# An antibody Fv against the S1-like domain of eIF1A

A phenylalanine in a loop of the target is the landmark of this site, and both chains of the starting antibody reach toward it. The target is the S1-like domain of eukaryotic translation initiation factor 1A from Schizosaccharomyces pombe.

Target sequence: EKRELTYAEEGQMYAQVTKMLGNGRIEAACFDGVKRLGHIRGKLRKKVWINQGDIILLSLREFQDEKGDVILKYT

Starting Fv: VH: QVQLVQSGAEVKKPGASVKVSCKAFGYTSTRHQMHWVRQAPGQGLEWVGWIFPGNGNTRYAQKFQGRVTMTRDTSISTAYMELSRLRSDDTAVYYCAREDGSPFMGFGSWGQGTMVTVSS VL: DIQMTQSPSSVSASVGDRVTIACQASQYISSFLNWYQQRPGKAPQLLIYKASTLKSGVPSRFSGSGSGTDFTLTINSLQPEDFATYYCQQSYSFTSTFGGGTKLEIK

In silico complex, binder last:
Amino acid sequence: EKRELTYAEEGQMYAQVTKMLGNGRIEAACFDGVKRLGHIRGKLRKKVWINQGDIILLSLREFQDEKGDVILKYT
Amino acid sequence: QVQLVQSGAEVKKPGASVKVSCKAFGYTSTRHQMHWVRQAPGQGLEWVGWIFPGNGNTRYAQKFQGRVTMTRDTSISTAYMELSRLRSDDTAVYYCAREDGSPFMGFGSWGQGTMVTVSS
Amino acid sequence: DIQMTQSPSSVSASVGDRVTIACQASQYISSFLNWYQQRPGKAPQLLIYKASTLKSGVPSRFSGSGSGTDFTLTINSLQPEDFATYYCQQSYSFTSTFGGGTKLEIK
Repeated sequence: EKRELTYAEEGQMYAQVTKMLGNGRIEAACFDGVKRLGHIRGKLRKKVWINQGDIILLSLREFQDEKGDVILKYT
Repeated sequence: QVQLVQSGAEVKKPGASVKVSCKAFGYTSTRHQMHWVRQAPGQGLEWVGWIFPGNGNTRYAQKFQGRVTMTRDTSISTAYMELSRLRSDDTAVYYCAREDGSPFMGFGSWGQGTMVTVSS
Repeated sequence: DIQMTQSPSSVSASVGDRVTIACQASQYISSFLNWYQQRPGKAPQLLIYKASTLKSGVPSRFSGSGSGTDFTLTINSLQPEDFATYYCQQSYSFTSTFGGGTKLEIK
């Protein structure tokens, strides 16, 4: 499926996956220089295989700046 | 569209420092890295580093670690690159450049360049 | 670090020619490869991003192809304004890396 490129909006951040932590969790190096824990939602896990080195978009959590939810994987 | 306007040319002696500015006009999101790239006369492009204006975090090429400092003032949409302990081989045009959108789409916006000449 | 090797380093061509420039990455970079044109005395300008997508306003005589490690920039029907230096750049890793450049000269 061809997708239009999605830009980061307020509260979102580009990142590269640096470690797979298991149980739907990854560690990512973000474009703002912060290392963050990412959570891969169950629906996304069923659709997209995310591996170390992949580029993703994170939705950052309010008041827990070092955590985010994976919104999509860039291909 | 963002327009990047840099400070004027500089002539410096070895051992001095230089600070180049890059002011952004138009769409000036703090969610994009500002990169610095230099080019010595007759040479290719050399990446110096980036700053993320939103939090001020930086990353520098190893070659410049310890001599370069990048800062910003978000209130005036301006990024800075300072290079210290200048040598003659630091003579180059210094560009600021910015990714305009999604990750890894390259540098769609470039400043006009700032010539820095280091001579005794 | 990801090394980017451009070839040739220079090429002589005439107006109307078709020119092909190669760029090879030292490791897999998917399609995160960009091409820039730099005219003498000017800042580089982005031509192509993500290997094959033309930046808005870039003439259709420019095209890009490839993925993985091997990439090509092609200029069809070379025009006088195309005499410039061309750089590839990988945007896959956090630290950007440029190729060494290809100078396109008038024959």

Structures and outcomes here are computed, not measured: each change in binding reflects how a structure prediction model rates that variant's interface. Antibody residues are marked HC (heavy chain) or LC (light chain), and unmarked residues belong to the target. Numbering is sequential along each chain, not an antibody scheme.

The phenylalanine is Phe31. Beside it, the backbone of Asp32 hydrogen-bonds to CDR-H2. CDR-H3 lies across Tyr7, Tyr14, Phe31 and Ile55, while the light chain reaches Ala29, Phe31, Ile55 and Thr75.

## The heavy-chain loops around Phe31

The first mutant combines HC R31I and HC P103W. HC Arg31, in CDR-H1, lies against Glu9 and Glu10, and HC Pro103, in CDR-H3, sits among Tyr14, Phe31 and Ile55. The pair ranks worse than the starting design. The isoleucine touches Ala8 instead of the glutamates, and the tryptophan keeps the proline's partners. Removing a positive charge near an acidic loop could be costly, as could losing the proline's rigidity, but the two effects cannot be separated.

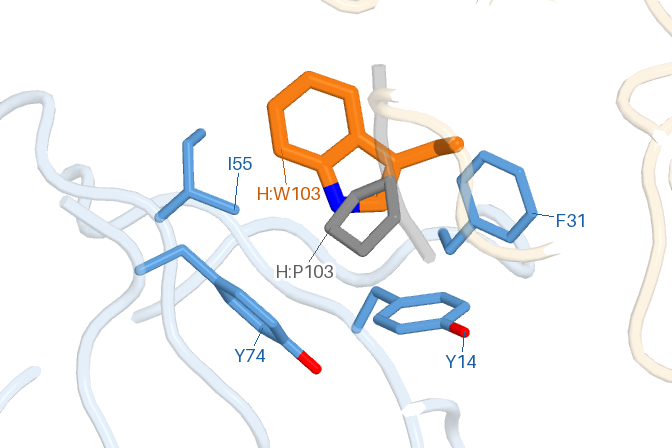
HC P103W beside Tyr14, Phe31, Ile55 and Tyr74, with the old side chain in gray, the new one in orange and target residues in blue. In every panel, a dashed line is a polar contact in that particular model; the discussion ignores those that don't recur across predictions.

Next come HC F52Y and LC Y92F. HC Phe52, in CDR-H2, contacts Met13, Phe31 and Asp32, whereas LC Tyr92, in CDR-L3, only grazes Gln16 and Gly53. Computed binding is essentially unchanged, so the starting design stays. The Fv shifts on the target, leaving HC Tyr52 against Asp32 alone. LC Phe92 rests on Gly53 and hydrogen-bonds to Gln16 through its own backbone, so gains and losses may cancel.

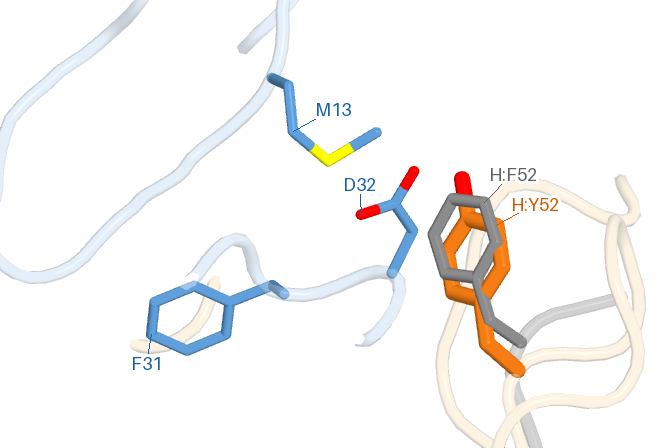
HC F52Y with target residues Met13, Phe31 and Asp32.

## CDR-H3 along Tyr7, Tyr14 and Ile55

HC G101R adds a side chain where glycine makes only glancing contact with Tyr7 and Tyr14. This mutant ranks better and becomes the best design so far. The arginine lies against Tyr7, and nearby HC Phe104 picks up Leu5 and Tyr14, although HC Phe52 loses Met13. A long side chain probably covers aromatic surface that glycine leaves exposed.

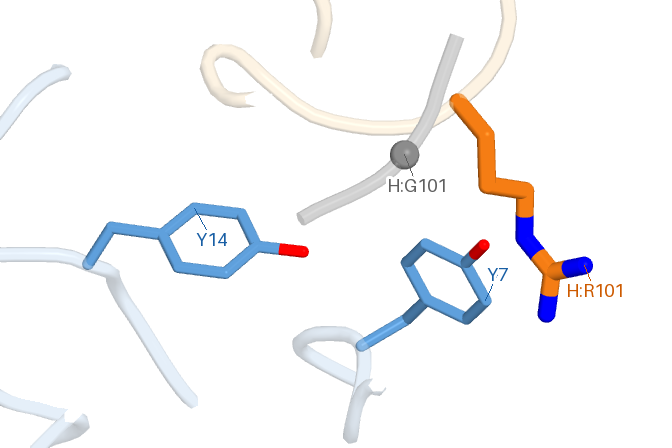
HC G101R with target residues Tyr7 and Tyr14.

HC R101F then replaces that arginine on Tyr7 with an aromatic ring. Computed binding goes down, and the arginine is kept. The phenylalanine still contacts Tyr7 and adds a hydrogen bond from its backbone to Tyr14. However, HC Ser102 loses its packing against Tyr14, and HC Phe104 comes away from Leu5 and Tyr14. The rigid ring seems to fit at its neighbours' expense.

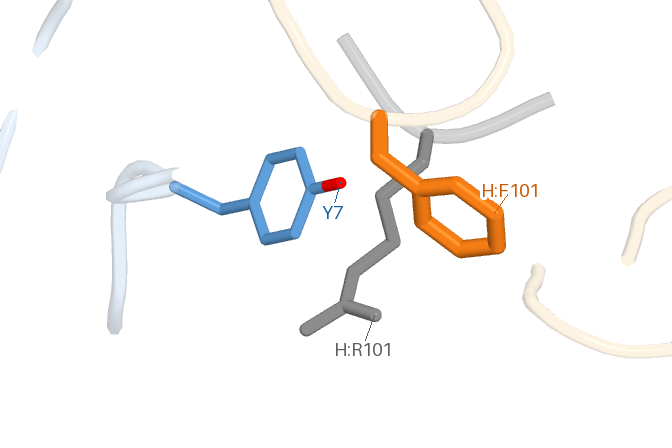
HC R101F next to Tyr7 of the target.

HC N57L and HC F104M alter two loops together. HC Asn57, in CDR-H2, hydrogen-bonds to the Asp32 backbone, and HC Phe104 touches Leu5, Tyr14, Ile55 and Tyr74. The mutant scores far below the best design so far. The Fv moves, the leucine merely brushes Asp32 and Val34, and HC Asn55 also loses its bond to Asp32. The methionine settles against Phe31 and Ile55. Since a leucine side chain cannot hydrogen-bond, a loosened CDR-H2 is a plausible cause, though the methionine may contribute.

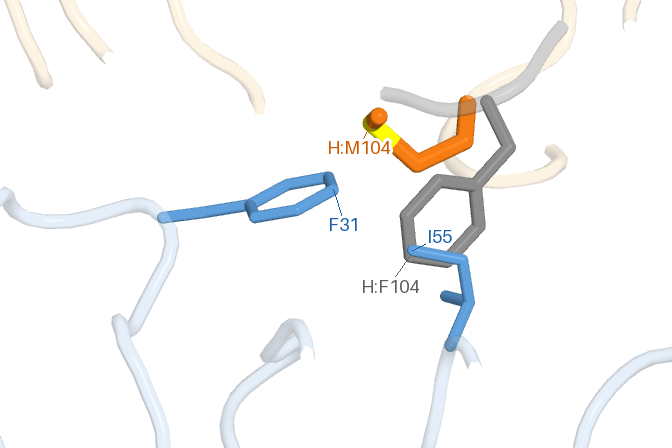
HC F104M near Phe31 and Ile55, with the old binder superposed on the new pose.

HC F104L changes only the phenylalanine that spans Leu5, Tyr14, Ile55 and Tyr74. The result is superior by the score and is carried forward. Leucine retains Ile55 and Tyr74, while HC Ser102 loses packing against Tyr14, so added contact does not explain the gain. Perhaps a compact, branched side chain fits this hydrophobic patch more easily.

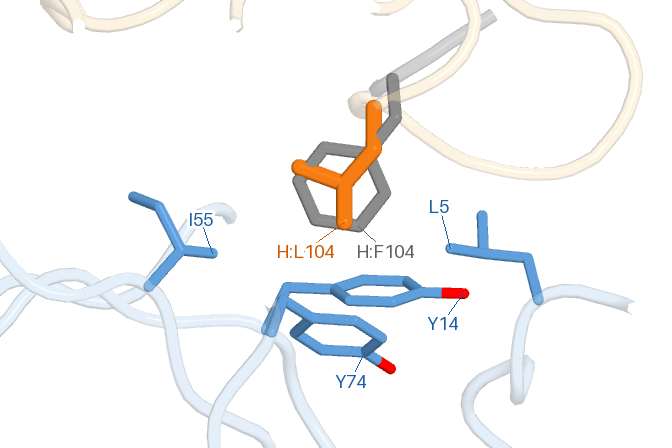
HC F104L among target residues Leu5, Tyr14, Ile55 and Tyr74.

## The light chain near Ala29 and Phe31

In the light chain, LC K50G is paired with LC F94L. LC Lys50, in CDR-L2, hydrogen-bonds to the Thr75 backbone, and LC Phe94, in CDR-L3, covers Ala29, Cys30 and Phe31. The mutant ranks about level with the best design so far and is not adopted. Glycine makes no lasting contact, while leucine holds on to Ala29 and Phe31. New contacts may offset the lost bond: LC Phe32 reaches Tyr74, and HC Arg31 bonds to the Gln12 backbone.

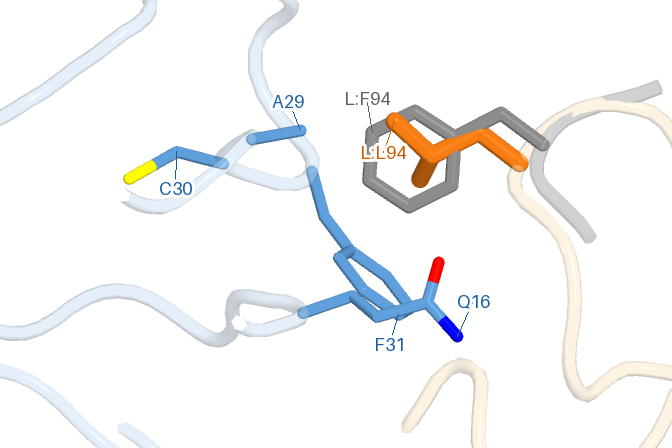
LC F94L with target residues Gln16, Ala29, Cys30 and Phe31.

LC F94L appears again, now with HC F52Y. At this stage HC Phe52 contacts only Asp32, and LC Phe94 still covers Ala29 through Phe31. Computed binding goes up slightly, and both mutations are kept. The tyrosine stays on Asp32 and the leucine on Ala29 and Phe31, so the contacts offer no clear explanation. Each mutation has already appeared in a neutral pair, and neither can take the credit alone.

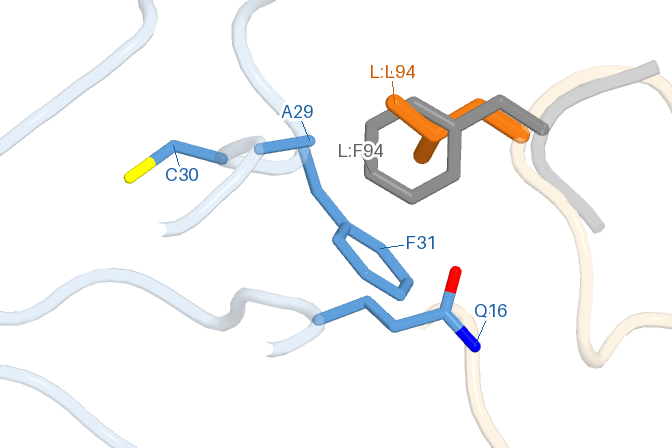
LC F94L in this pairing, beside Gln16, Ala29, Cys30 and Phe31.

LC S96W puts a large ring at a CDR-L3 position where serine has no consistent contact with the target. The ranking hardly moves, and serine stays. The tryptophan does reach Phe31, and HC Arg101 forms a salt bridge with Glu4, but LC Tyr92 no longer rests against Gly53. Extra coverage of Phe31 apparently brings little net benefit here.

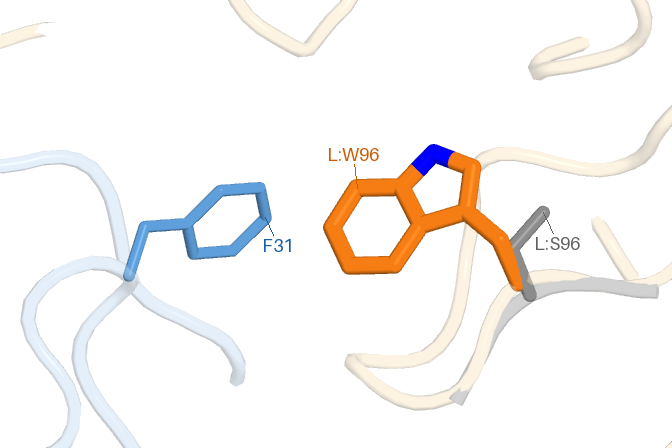
LC S96W next to Phe31 of the target.

## Heavy-chain contacts with Tyr7 and the Phe31 backbone

Back in CDR-H3, HC D100G removes an aspartate with no regular target partner, and HC R101K exchanges the arginine on Tyr7 for lysine. Computed binding holds about steady, and neither mutation is retained. Lysine also lies against Tyr7, and the glycine stays out of contact. This suggests that another long, flexible side chain can stand in for arginine.

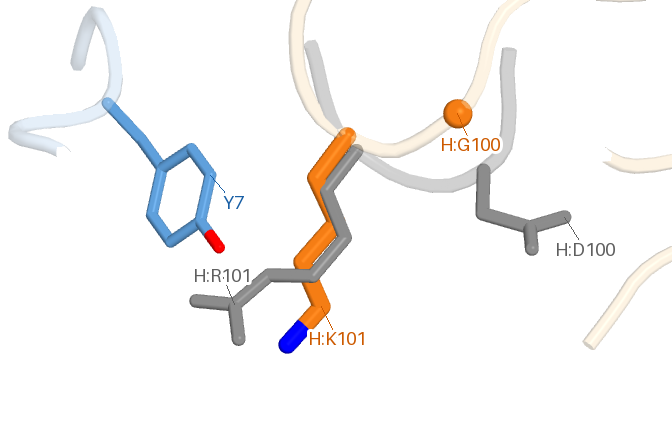
HC R101K and HC D100G with target residue Tyr7.

HC Q33N shortens, by one methylene, the CDR-H1 glutamine that hydrogen-bonds to the Phe31 backbone. It ranks worse, so glutamine remains. Asparagine still makes that bond, and some packing is gained nearby, but HC Arg59 loses its hydrogen bond to the Gly33 backbone and LC Tyr92 its packing against Gly53. The shorter amide may keep its partner only by drawing the surrounding interface out of position.

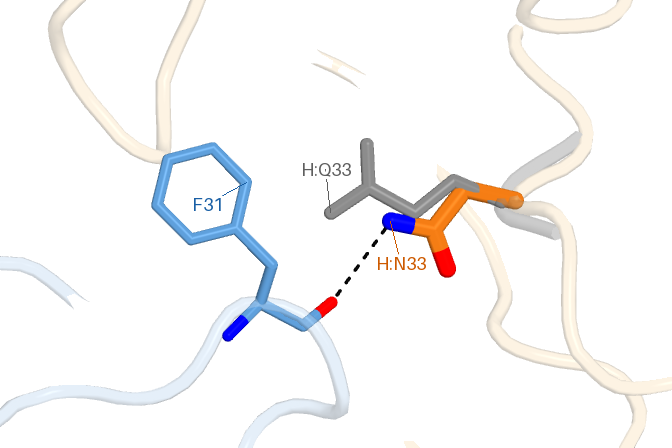
HC Q33N beside Phe31 of the target.

HC R101M removes the charge from the side chain on Tyr7, while LC S52Q changes a CDR-L2 serine that does not engage the target. The pair scores on a par with the best design so far, which stands. Methionine keeps the Tyr7 contact, LC Gln52 finds no partner, and HC Arg59 loses its bond to Gly33. Length and flexibility therefore seem to matter more than charge at HC position 101. The result also cautions against blaming the Gly33 bond alone for the previous outcome.

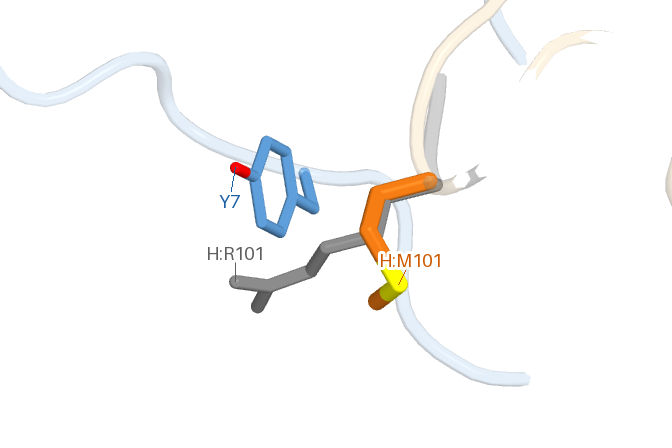
HC R101M with target residue Tyr7.

## The light chain at Gly53 and Ile55

LC F32Y adds a hydroxyl to the CDR-L1 ring that leans on Ile55. This mutant is inferior by the score and is dropped. Tyrosine still meets Ile55, but LC Tyr92 loses its packing against Gly53 and LC Leu94 leaves Ala29. Making room for a polar group here may displace CDR-L3.

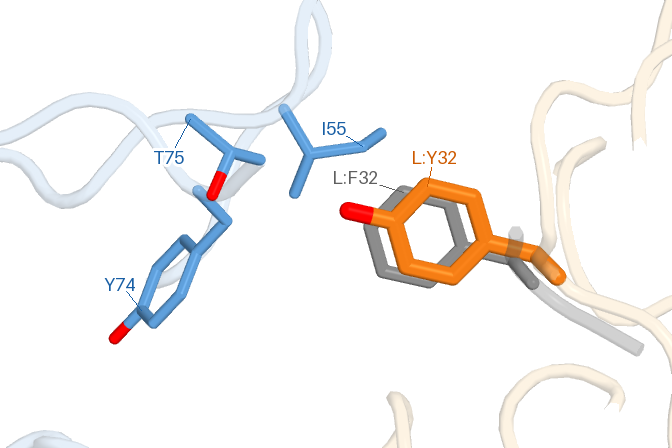
LC F32Y with target residues Ile55, Tyr74 and Thr75.

LC Y92H and LC L94V both shrink CDR-L3 side chains. LC Tyr92 rests on Gly53 and bonds to its backbone, and LC Leu94 touches Ala29 and Phe31. There is no appreciable change in computed binding, and the pair is not taken up. Histidine preserves the Gly53 interactions and adds hydrogen bonding to Gln16, whereas valine only skims Gln16 and Ala29. The polar gain may balance the hydrophobic loss.

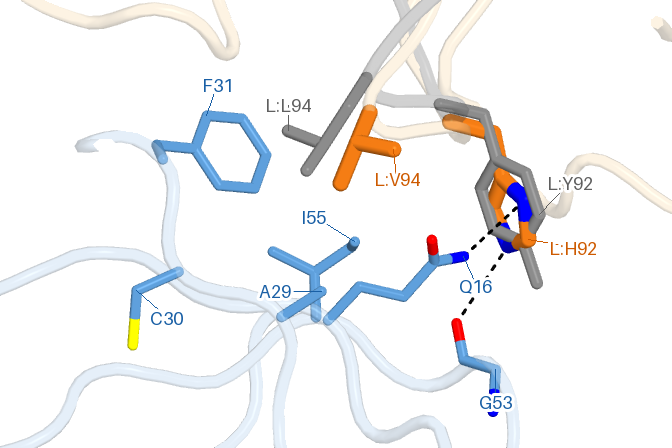
LC Y92H and LC L94V with Gln16, Ala29, Cys30, Phe31, Gly53 and Ile55 of the target.

## The interface as a whole

The best design overall carries HC F52Y, HC G101R, HC F104L and LC F94L. It ranks far better than the starting Fv, and its interface is predicted with confidence.

Final Fv: VH: QVQLVQSGAEVKKPGASVKVSCKAFGYTSTRHQMHWVRQAPGQGLEWVGWIYPGNGNTRYAQKFQGRVTMTRDTSISTAYMELSRLRSDDTAVYYCAREDRSPLMGFGSWGQGTMVTVSS VL: DIQMTQSPSSVSASVGDRVTIACQASQYISSFLNWYQQRPGKAPQLLIYKASTLKSGVPSRFSGSGSGTDFTLTINSLQPEDFATYYCQQSYSLTSTFGGGTKLEIK

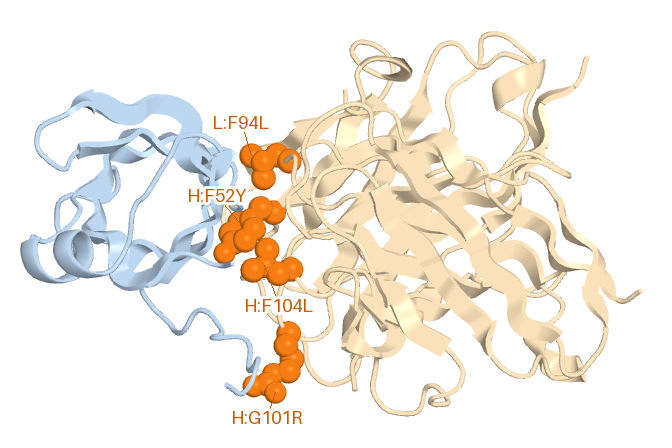
The final complex, with the target in pale blue, the Fv in pale orange and side chains that differ from the start as orange spheres.

The predictions favor a binder that meets the backbone from Phe31 to Gly33 with polar side chains: HC Gln33, HC Asn55, HC Asn57 and HC Arg59. Alongside them, the rings of HC Trp50 and HC Tyr52 lie against Asp32.

On the neighbouring hydrophobic surface, they favor a long, flexible side chain at HC position 101 against Tyr7. Arginine serves, and lysine and methionine look comparable, though each appears only with a second mutation. Leucine is preferred to phenylalanine at HC position 104, where it ends up against Tyr14 and Tyr74. It is flanked by HC Pro103 on Tyr14 and Phe31, and by HC Met105 on Leu5 and Tyr7. The light chain supplies LC Phe32 against Ile55, while LC positions 92, 94 and 96 appear more tolerant.

The changes to avoid, by these predictions, are glycine or phenylalanine at HC position 101, a shorter amide at HC position 33 and an added hydroxyl at LC position 32. HC R31I with HC P103W is disfavored as a pair, and HC N57L with HC F104M strongly so. A new contact alone is a poor guide on this target, so judge each side chain also by whether its neighbours keep their places.